# Reading a nanobody interface with SdhE

The nanobody covers a helical patch of SdhE, an FAD assembly factor from Alphaproteobacteria. The patch is rich in arginine, includes a tyrosine, and runs into a loop carrying a histidine, so it presents both positive charges and flat rings.

Target sequence: MALSKVAGEDISTRRRRLRYRAWHRGMREMDLILGPYVDEHIGTMEEPALDRLEVLMDELDADLLAWILGQEPAPADLDPQLIADLAAHCRERHRT

Starting nanobody sequence: EVQLVESGGGLVQPGGSLTLSCAASGFTISNLVVAWYRQAPGKKRELVAGIDDNGWTHYMDSVKGRFTISRDNAKNSVYLQMNSLRAEDTAVYYCAAMEFSSDSRSLDYDYWGQGTLVTVSS

In silico complex, binder last:
Amino acid sequence: MALSKVAGEDISTRRRRLRYRAWHRGMREMDLILGPYVDEHIGTMEEPALDRLEVLMDELDADLLAWILGQEPAPADLDPQLIADLAAHCRERHRT
Amino acid sequence: EVQLVESGGGLVQPGGSLTLSCAASGFTISNLVVAWYRQAPGKKRELVAGIDDNGWTHYMDSVKGRFTISRDNAKNSVYLQMNSLRAEDTAVYYCAAMEFSSDSRSLDYDYWGQGTLVTVSS
């Protein structure tokens, strides 16, 4: 798969761009799920993982939240492990 | 000298419209994320809308459908079209900008304007 990044963009700049987008989606609950998850994990993501994250982050917040909370099944073309990881991250936050 | 200058603020009646402009001088805005923040008296500054260098946009929930952010790189400017204005939109509006090519751990904005006052009053 071709990298879905800006031409000439190095991986650290791409990681910072995706961190920005994770924190600035505009829905507070989604920002507070995706932002901390990305802050914790993006530093070790290589280009293929960044591609899958970006595909997921292109979805609407309402849809994403419904999938993460288990209210609707996620589309088959999204990374199911990433959805599961976000759901686990969300459960961890609520236990505190 | 590097500056962001906001303009277009003013007094408007509820339901009215304003267009805010954020013009950069001393640097090129095309590679920057630009965001609008606002601060009402006695309240914390809050993010209103942003646009990145690839055209990706984001808005706070209360302004979605009413406000539109856009960029014109040829004019080295970013705009906030504000429609259907309400009293709660009254605030000083600030333009801020940052580069993604800097430190990957910081999301702090590098540049801030002085602000432009928007008053929505009957």

Numbering runs sequentially along each chain, not by an antibody scheme. All structures and outcomes here are computed predictions, and none has been confirmed by experiment. Each round mutates the current lead, the best nanobody so far, and is compared with it.

## CDR2 and CDR3 along the target helix

Binder W56, in CDR2, lies against target Y20, R21 and H24. What does W56Y do?

It is predicted to diminish binding, and the variant has no reliable pose. Tyrosine is still aromatic, but its smaller ring probably covers less of this patch.

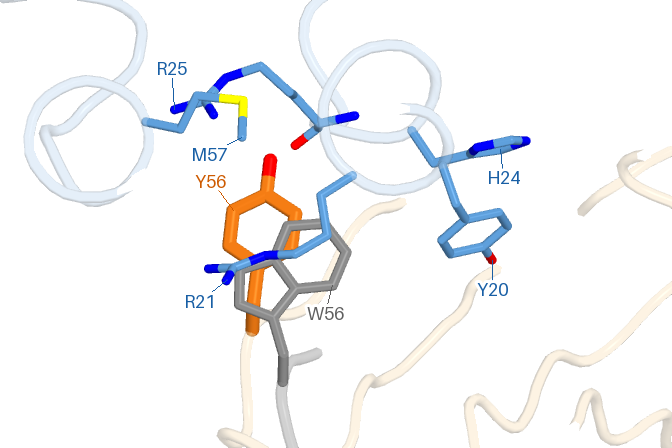
W56Y beside target Y20, R21 and H24, with the old side chain in gray, the new one in orange and target residues in blue. The close-ups each come from a single predicted structure, whose polar contacts are dashed; the description keeps to bonds found in a majority of the models.

What if W56D changes that same tryptophan while M98I replaces a CDR3 methionine resting on target R16 and Y20?

The variant is expected to be a weaker binder. Its placement is uncertain. Losing the broad ring may again be costly, though the two mutations cannot be judged separately.

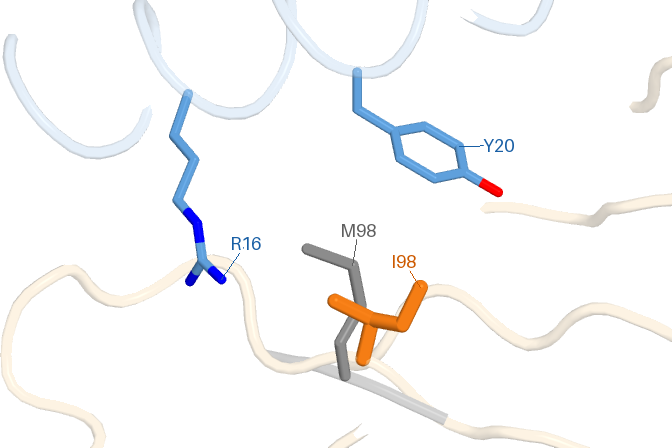
M98I, overlaid on the earlier pose, near target R16 and Y20.

Binder S101 only grazes target T13 and R16. How does S101R fare?

Binding is predicted to diminish. No dependable contacts emerge, but a long, positive side chain could crowd the helix or be repelled by its arginines.

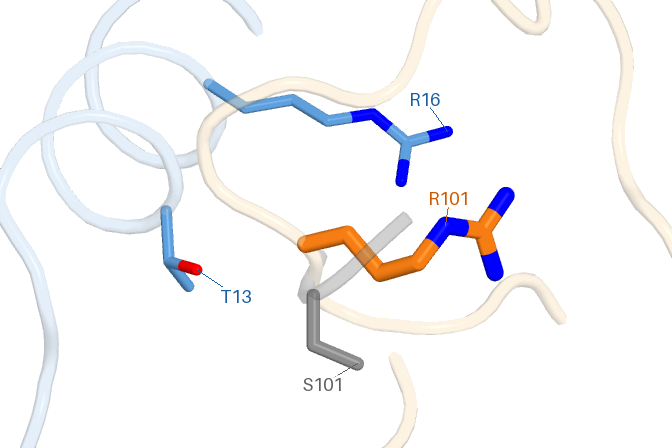
S101R, set on the earlier pose, beside target T13 and R16.

Binder F100 presses against target R16, R17 and Y20. What follows from F100D?

This mutation is predicted to diminish binding and leaves the pose unresolved. Aspartate could pair with arginine, but arginine also has a hydrocarbon stem, and nonpolar contact with such surfaces may matter more here.

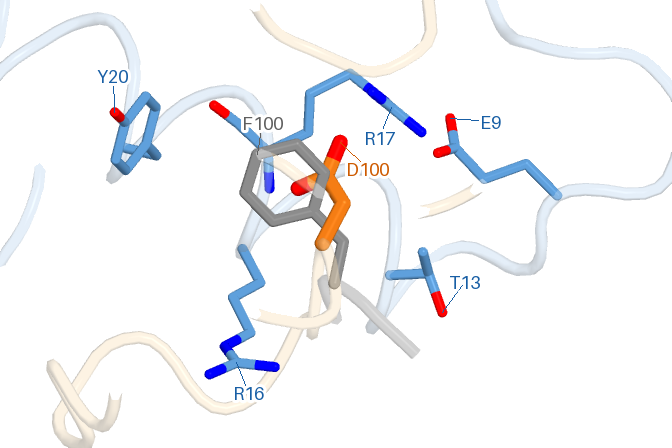
F100D, overlaid on the earlier pose, among target R16, R17 and Y20.

## Around target Y20 and R21

Binder V33, in CDR1, touches target Y20, and binder D52, in CDR2, forms a salt bridge with target R21. What comes of combining V33T and D52S?

A weaker binder is expected, with no clear docking position. One mutation makes a nonpolar contact more polar and the other removes a complementary charge, so either or both could be responsible.

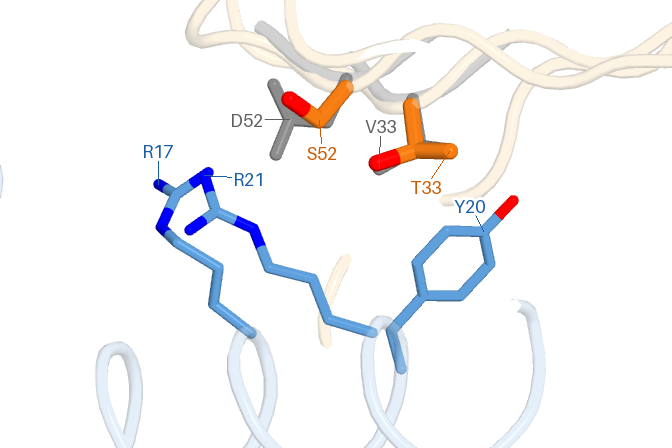
V33T and D52S, placed on the earlier pose, with target R17, Y20 and R21.

F100S puts a small, neutral side chain where the binder's ring meets target R16, R17 and Y20. What is the effect?

It is predicted to diminish binding. The pose is uncertain, but serine and aspartate faring alike suggests that lost hydrophobic bulk is the shared problem.

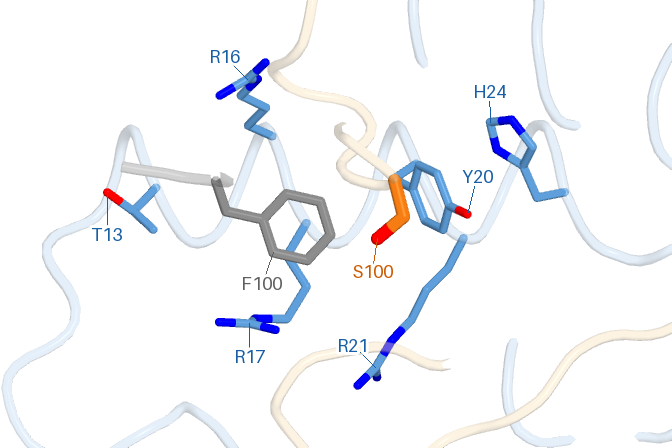
F100S, set on the earlier pose, facing target R16, R17 and Y20.

Binder H58, in CDR2, sits against target Y20 and H24, hydrogen bonding to the tyrosine and to the histidine's backbone. How does H58L compare?

The leucine variant is expected to be a weaker binder, and it cannot be placed reliably. A likely reason is that leucine's side chain cannot form hydrogen bonds. The starting design is still the current lead.

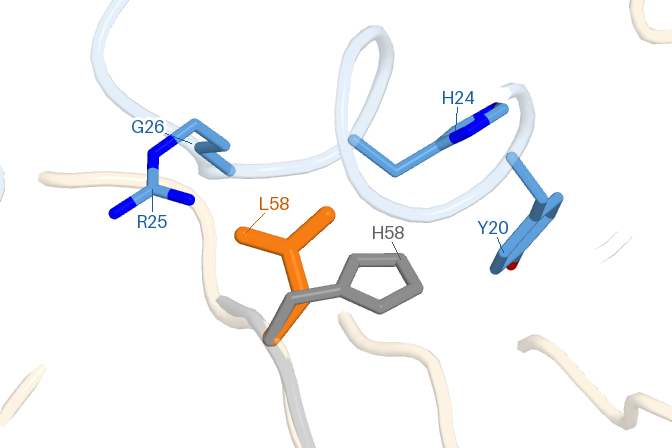
H58L, overlaid on the earlier pose, near target Y20, H24, R25 and G26.

## Beside target R16 and R17

Binder E99, in CDR3, hydrogen bonds to target R16 through its own backbone. What happens with E99D?

The mutation is predicted to boost binding and joins the current lead. D99 keeps the same bond and charge, so the contacts do not explain the gain. The shorter side chain may suit the loop's shape.

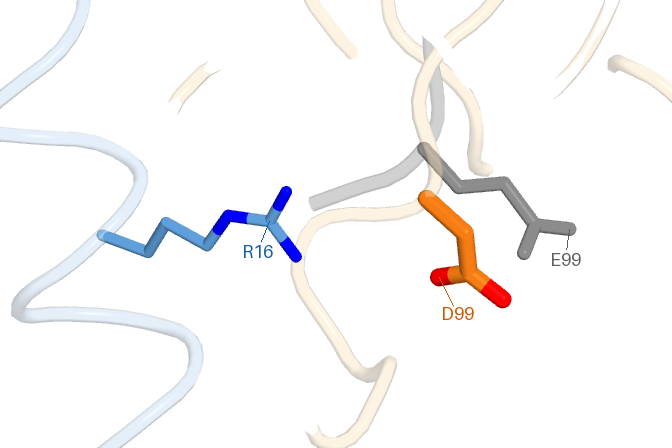
E99D next to target R16.

In this lead, binder N54 hydrogen bonds to the backbone of target S4 and leans on target R17. Where does N54W leave the design?

It is expected to be a much weaker binder, without a settled pose. Tryptophan may be too bulky for this part of CDR2 and unable to reproduce asparagine's hydrogen bond.

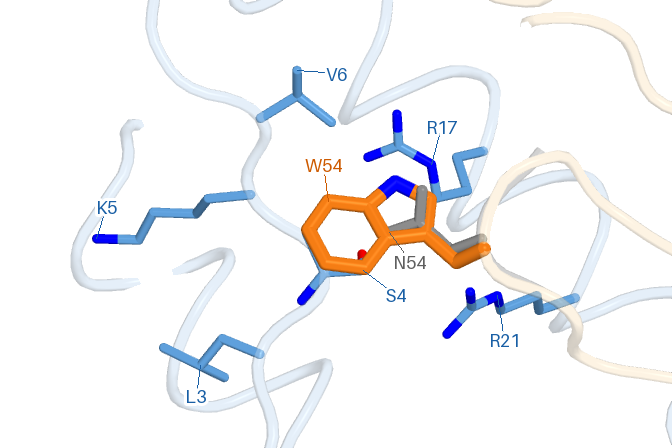
N54W, placed on the earlier pose, near target S4, V6, R17 and R21.

Binder D53 lies against target R17 in a salt bridge, while binder L107, in CDR3, contacts target R19 and Y20. What do D53W and L107I do together?

They are predicted to diminish binding sharply, and no trustworthy pose results. The lost charge pair is a plausible cause, but added bulk or isoleucine's different branching could contribute.

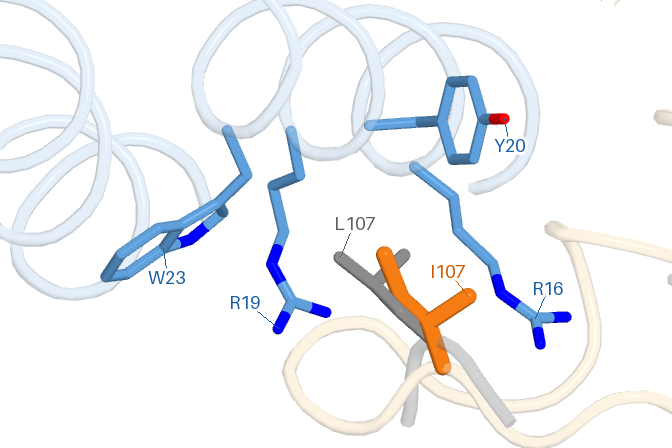
L107I, overlaid on the earlier pose, with target R16, R19, Y20 and W23.

## The middle of the covered patch

Suppose L107I, at the contact with target R19 and Y20, comes with M98D, which replaces the methionine lying on target R16 and Y20. What then?

A far weaker binder is expected, with its position unresolved. Putting a charge against the tyrosine ring may be unfavorable. L107I is never tested alone, however, so its share remains unknown.

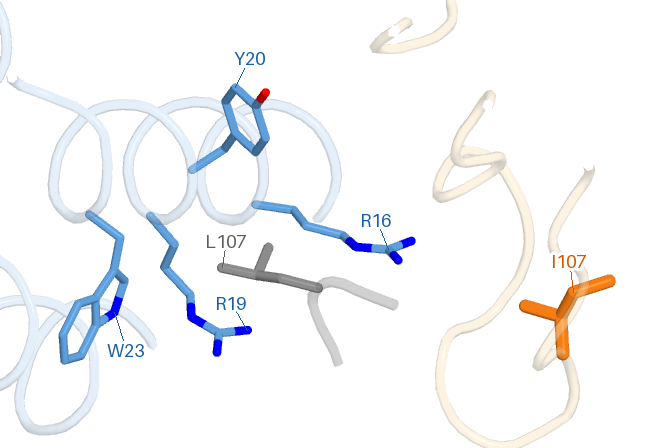
L107I from this pair, set on the earlier pose, beside target R19 and Y20.

Binder G50, in CDR2, makes only glancing contact with target Y20. What is the result of G50L?

Binding is predicted to diminish greatly. There is no reliable pose to inspect, but glycine, lacking a side chain, probably leaves room for the tyrosine that leucine would take away.

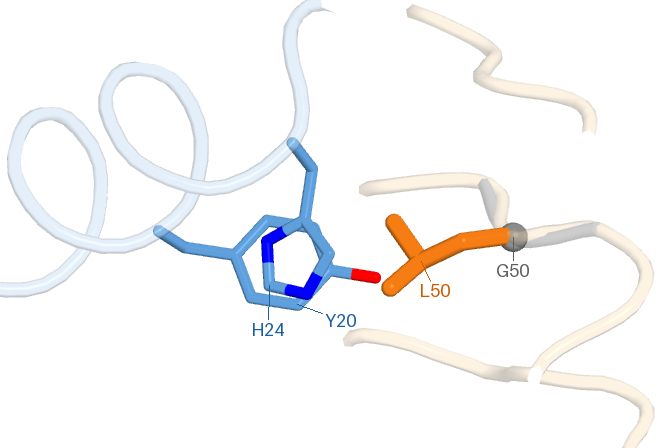
G50L, placed on the earlier pose, near target Y20 and H24.

Binder D52 pairs with the charge of target R21, and binder S102 hydrogen bonds to target R16. How does the design respond to D52A with S102W?

It is expected to be a much weaker binder, and its docking is uncertain. Alanine cannot make the salt bridge, and tryptophan puts a large ring in place of a small hydroxyl. Either could account for the loss.

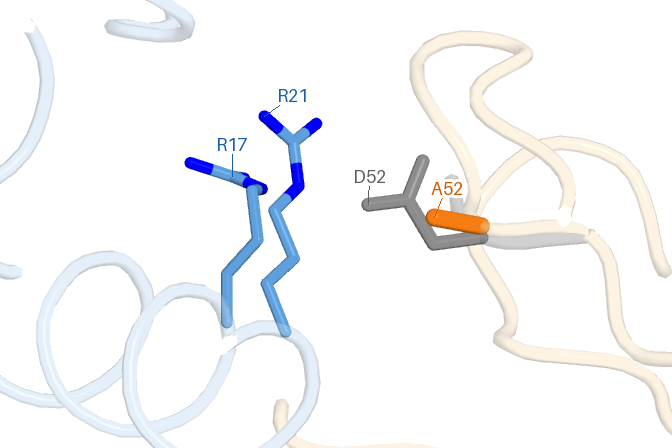
D52A, overlaid on the earlier pose, beside target R17 and R21.

## CDR3 near target T13, R19 and Y20

In the current lead, S101 rests on target T13, and the backbone of binder R105 hydrogen bonds to target R19. What do S101T and R105Q bring?

Together they are predicted to boost binding, and both are carried forward with E99D. T101 only brushes target T13, while Q105 keeps the backbone bond. Removing a positive charge near the target's arginines may help, but neither mutation can be credited alone.

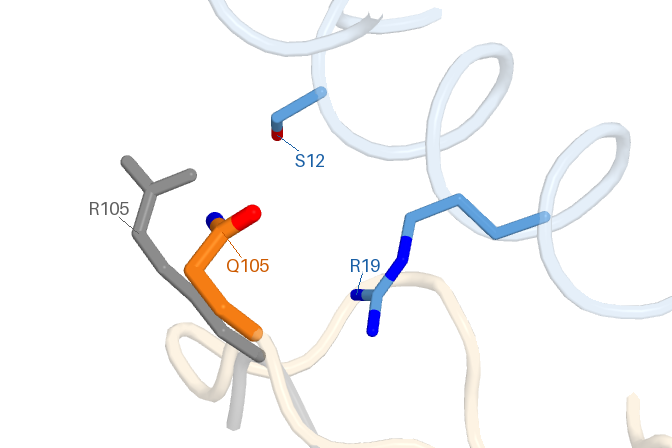
R105Q with target S12 and R19.

Binder M98 now sits against target Y20. How does M98W turn out?

It is predicted to diminish binding severely, leaving no dependable pose. Flexible methionine may fit around the tyrosine in a way that a large, rigid ring cannot. A need for that fit would also agree with the isoleucine and aspartate variants, although each carries another mutation.

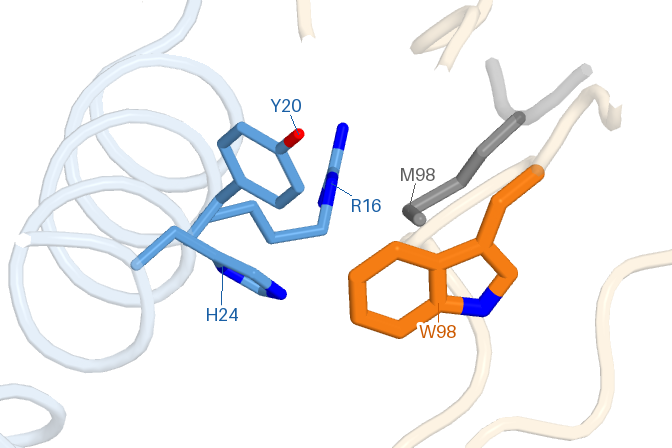
M98W near target R16, Y20 and H24.

## The face bearing target T13 and R17

Binder D53 forms a salt bridge with target R17. What does D53Q change?

The variant is expected to be a far weaker binder. Q53 only skims target E9 and R17. Binder D52 loses its salt bridge to target R21 and its contact with target Y20, and binder N54 loses its bond to target S4. Binder Y109 gains packing and a hydrogen bond with target Y20, apparently too little to compensate. The charge on D53 thus seems to help position its CDR2 neighbors.

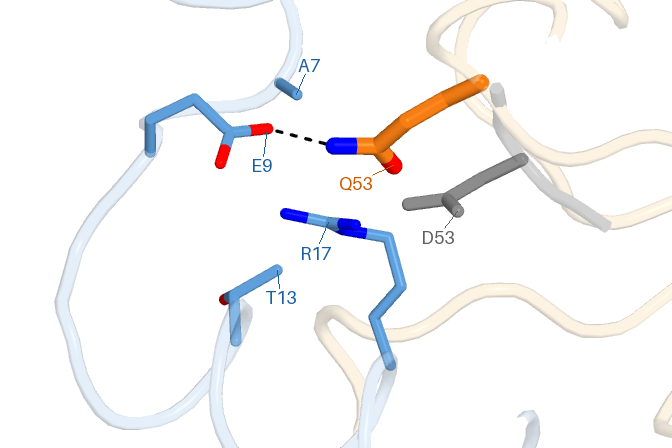
D53Q beside target E9, T13 and R17.

Binder T101 has just a light contact with target T13. What is the outcome of T101W?

This is predicted to diminish binding greatly, and the variant cannot be placed with confidence. Since serine and threonine both appear in leads, while arginine and tryptophan each set the design back, the position probably needs a small side chain.

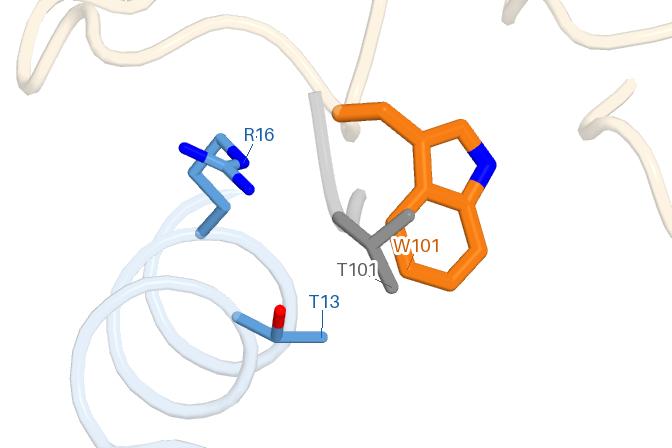
T101W near target T13 and R16.

Binder F100 still lies against target R16, R17 and Y20. What does F100L do?

It is predicted to boost binding and enters the current lead. L100 keeps the contacts with target R16 and R17 but leaves Y20. Binder L107 trades target Y20 for R16, binder D52 loses contact with target Y20, and binder S102 loses its bond to target R16. Binder D53 also comes close to the like charge of target E9.

These shifts do not clearly explain the gain. Leucine may keep the nonpolar surface that aspartate and serine lack while fitting better than phenylalanine.

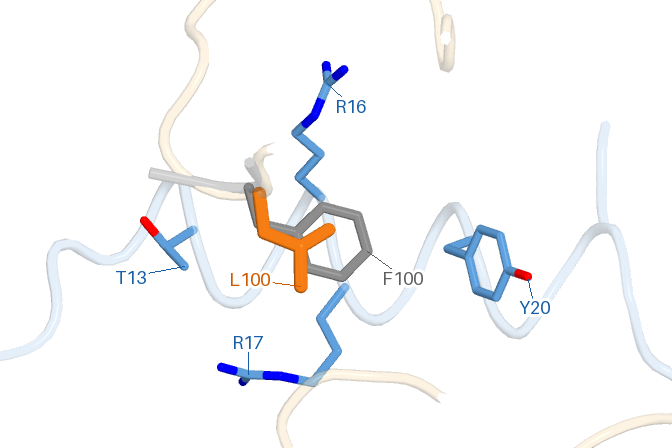
F100L among target T13, R16, R17 and Y20.

## The interface as a whole

The best design of the series carries E99D, F100L, S101T and R105Q. It is expected to be a much stronger binder than the starting nanobody, although confidence in its modelled interface is moderate.

Its sequence: EVQLVESGGGLVQPGGSLTLSCAASGFTISNLVVAWYRQAPGKKRELVAGIDDNGWTHYMDSVKGRFTISRDNAKNSVYLQMNSLRAEDTAVYYCAAMDLTSDSQSLDYDYWGQGTLVTVSS

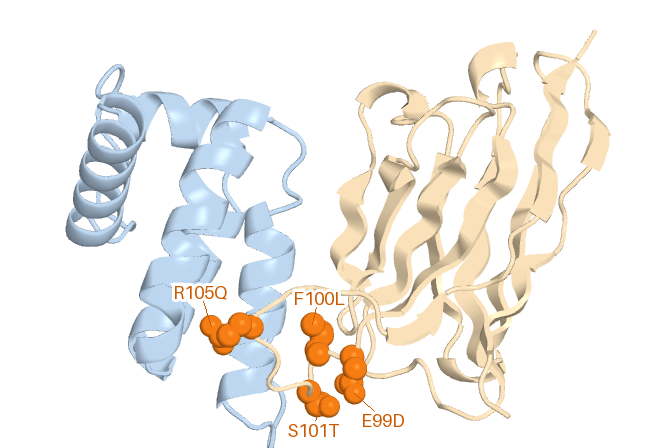
The whole complex, with SdhE in pale blue, the nanobody in pale orange and the side chains that differ from the start as orange spheres.

In CDR2, the predictions favor acidic residues facing the target's arginines: binder D53 for target R17 and, on evidence from paired mutations only, binder D52 for target R21. They also favor the broad ring of binder W56 across target Y20, R21 and H24, and hydrogen-bonding side chains at binder N54 and H58.

In CDR3, they favor flexible M98 against target Y20 and a nonpolar residue at 100, preferably leucine, against target R16 and R17. Binder L107 adds nonpolar contact, while binder positions 99 and 104 to 106 engage target R16 and R19 through their backbone. Aspartate is preferred to glutamate at 99, and T101 with Q105 is favored as a pair.

The predictions argue against bulky side chains at binder positions 50, 54 and 101, tryptophan at 98, small polar residues at 100, and removing the negative charge at 53.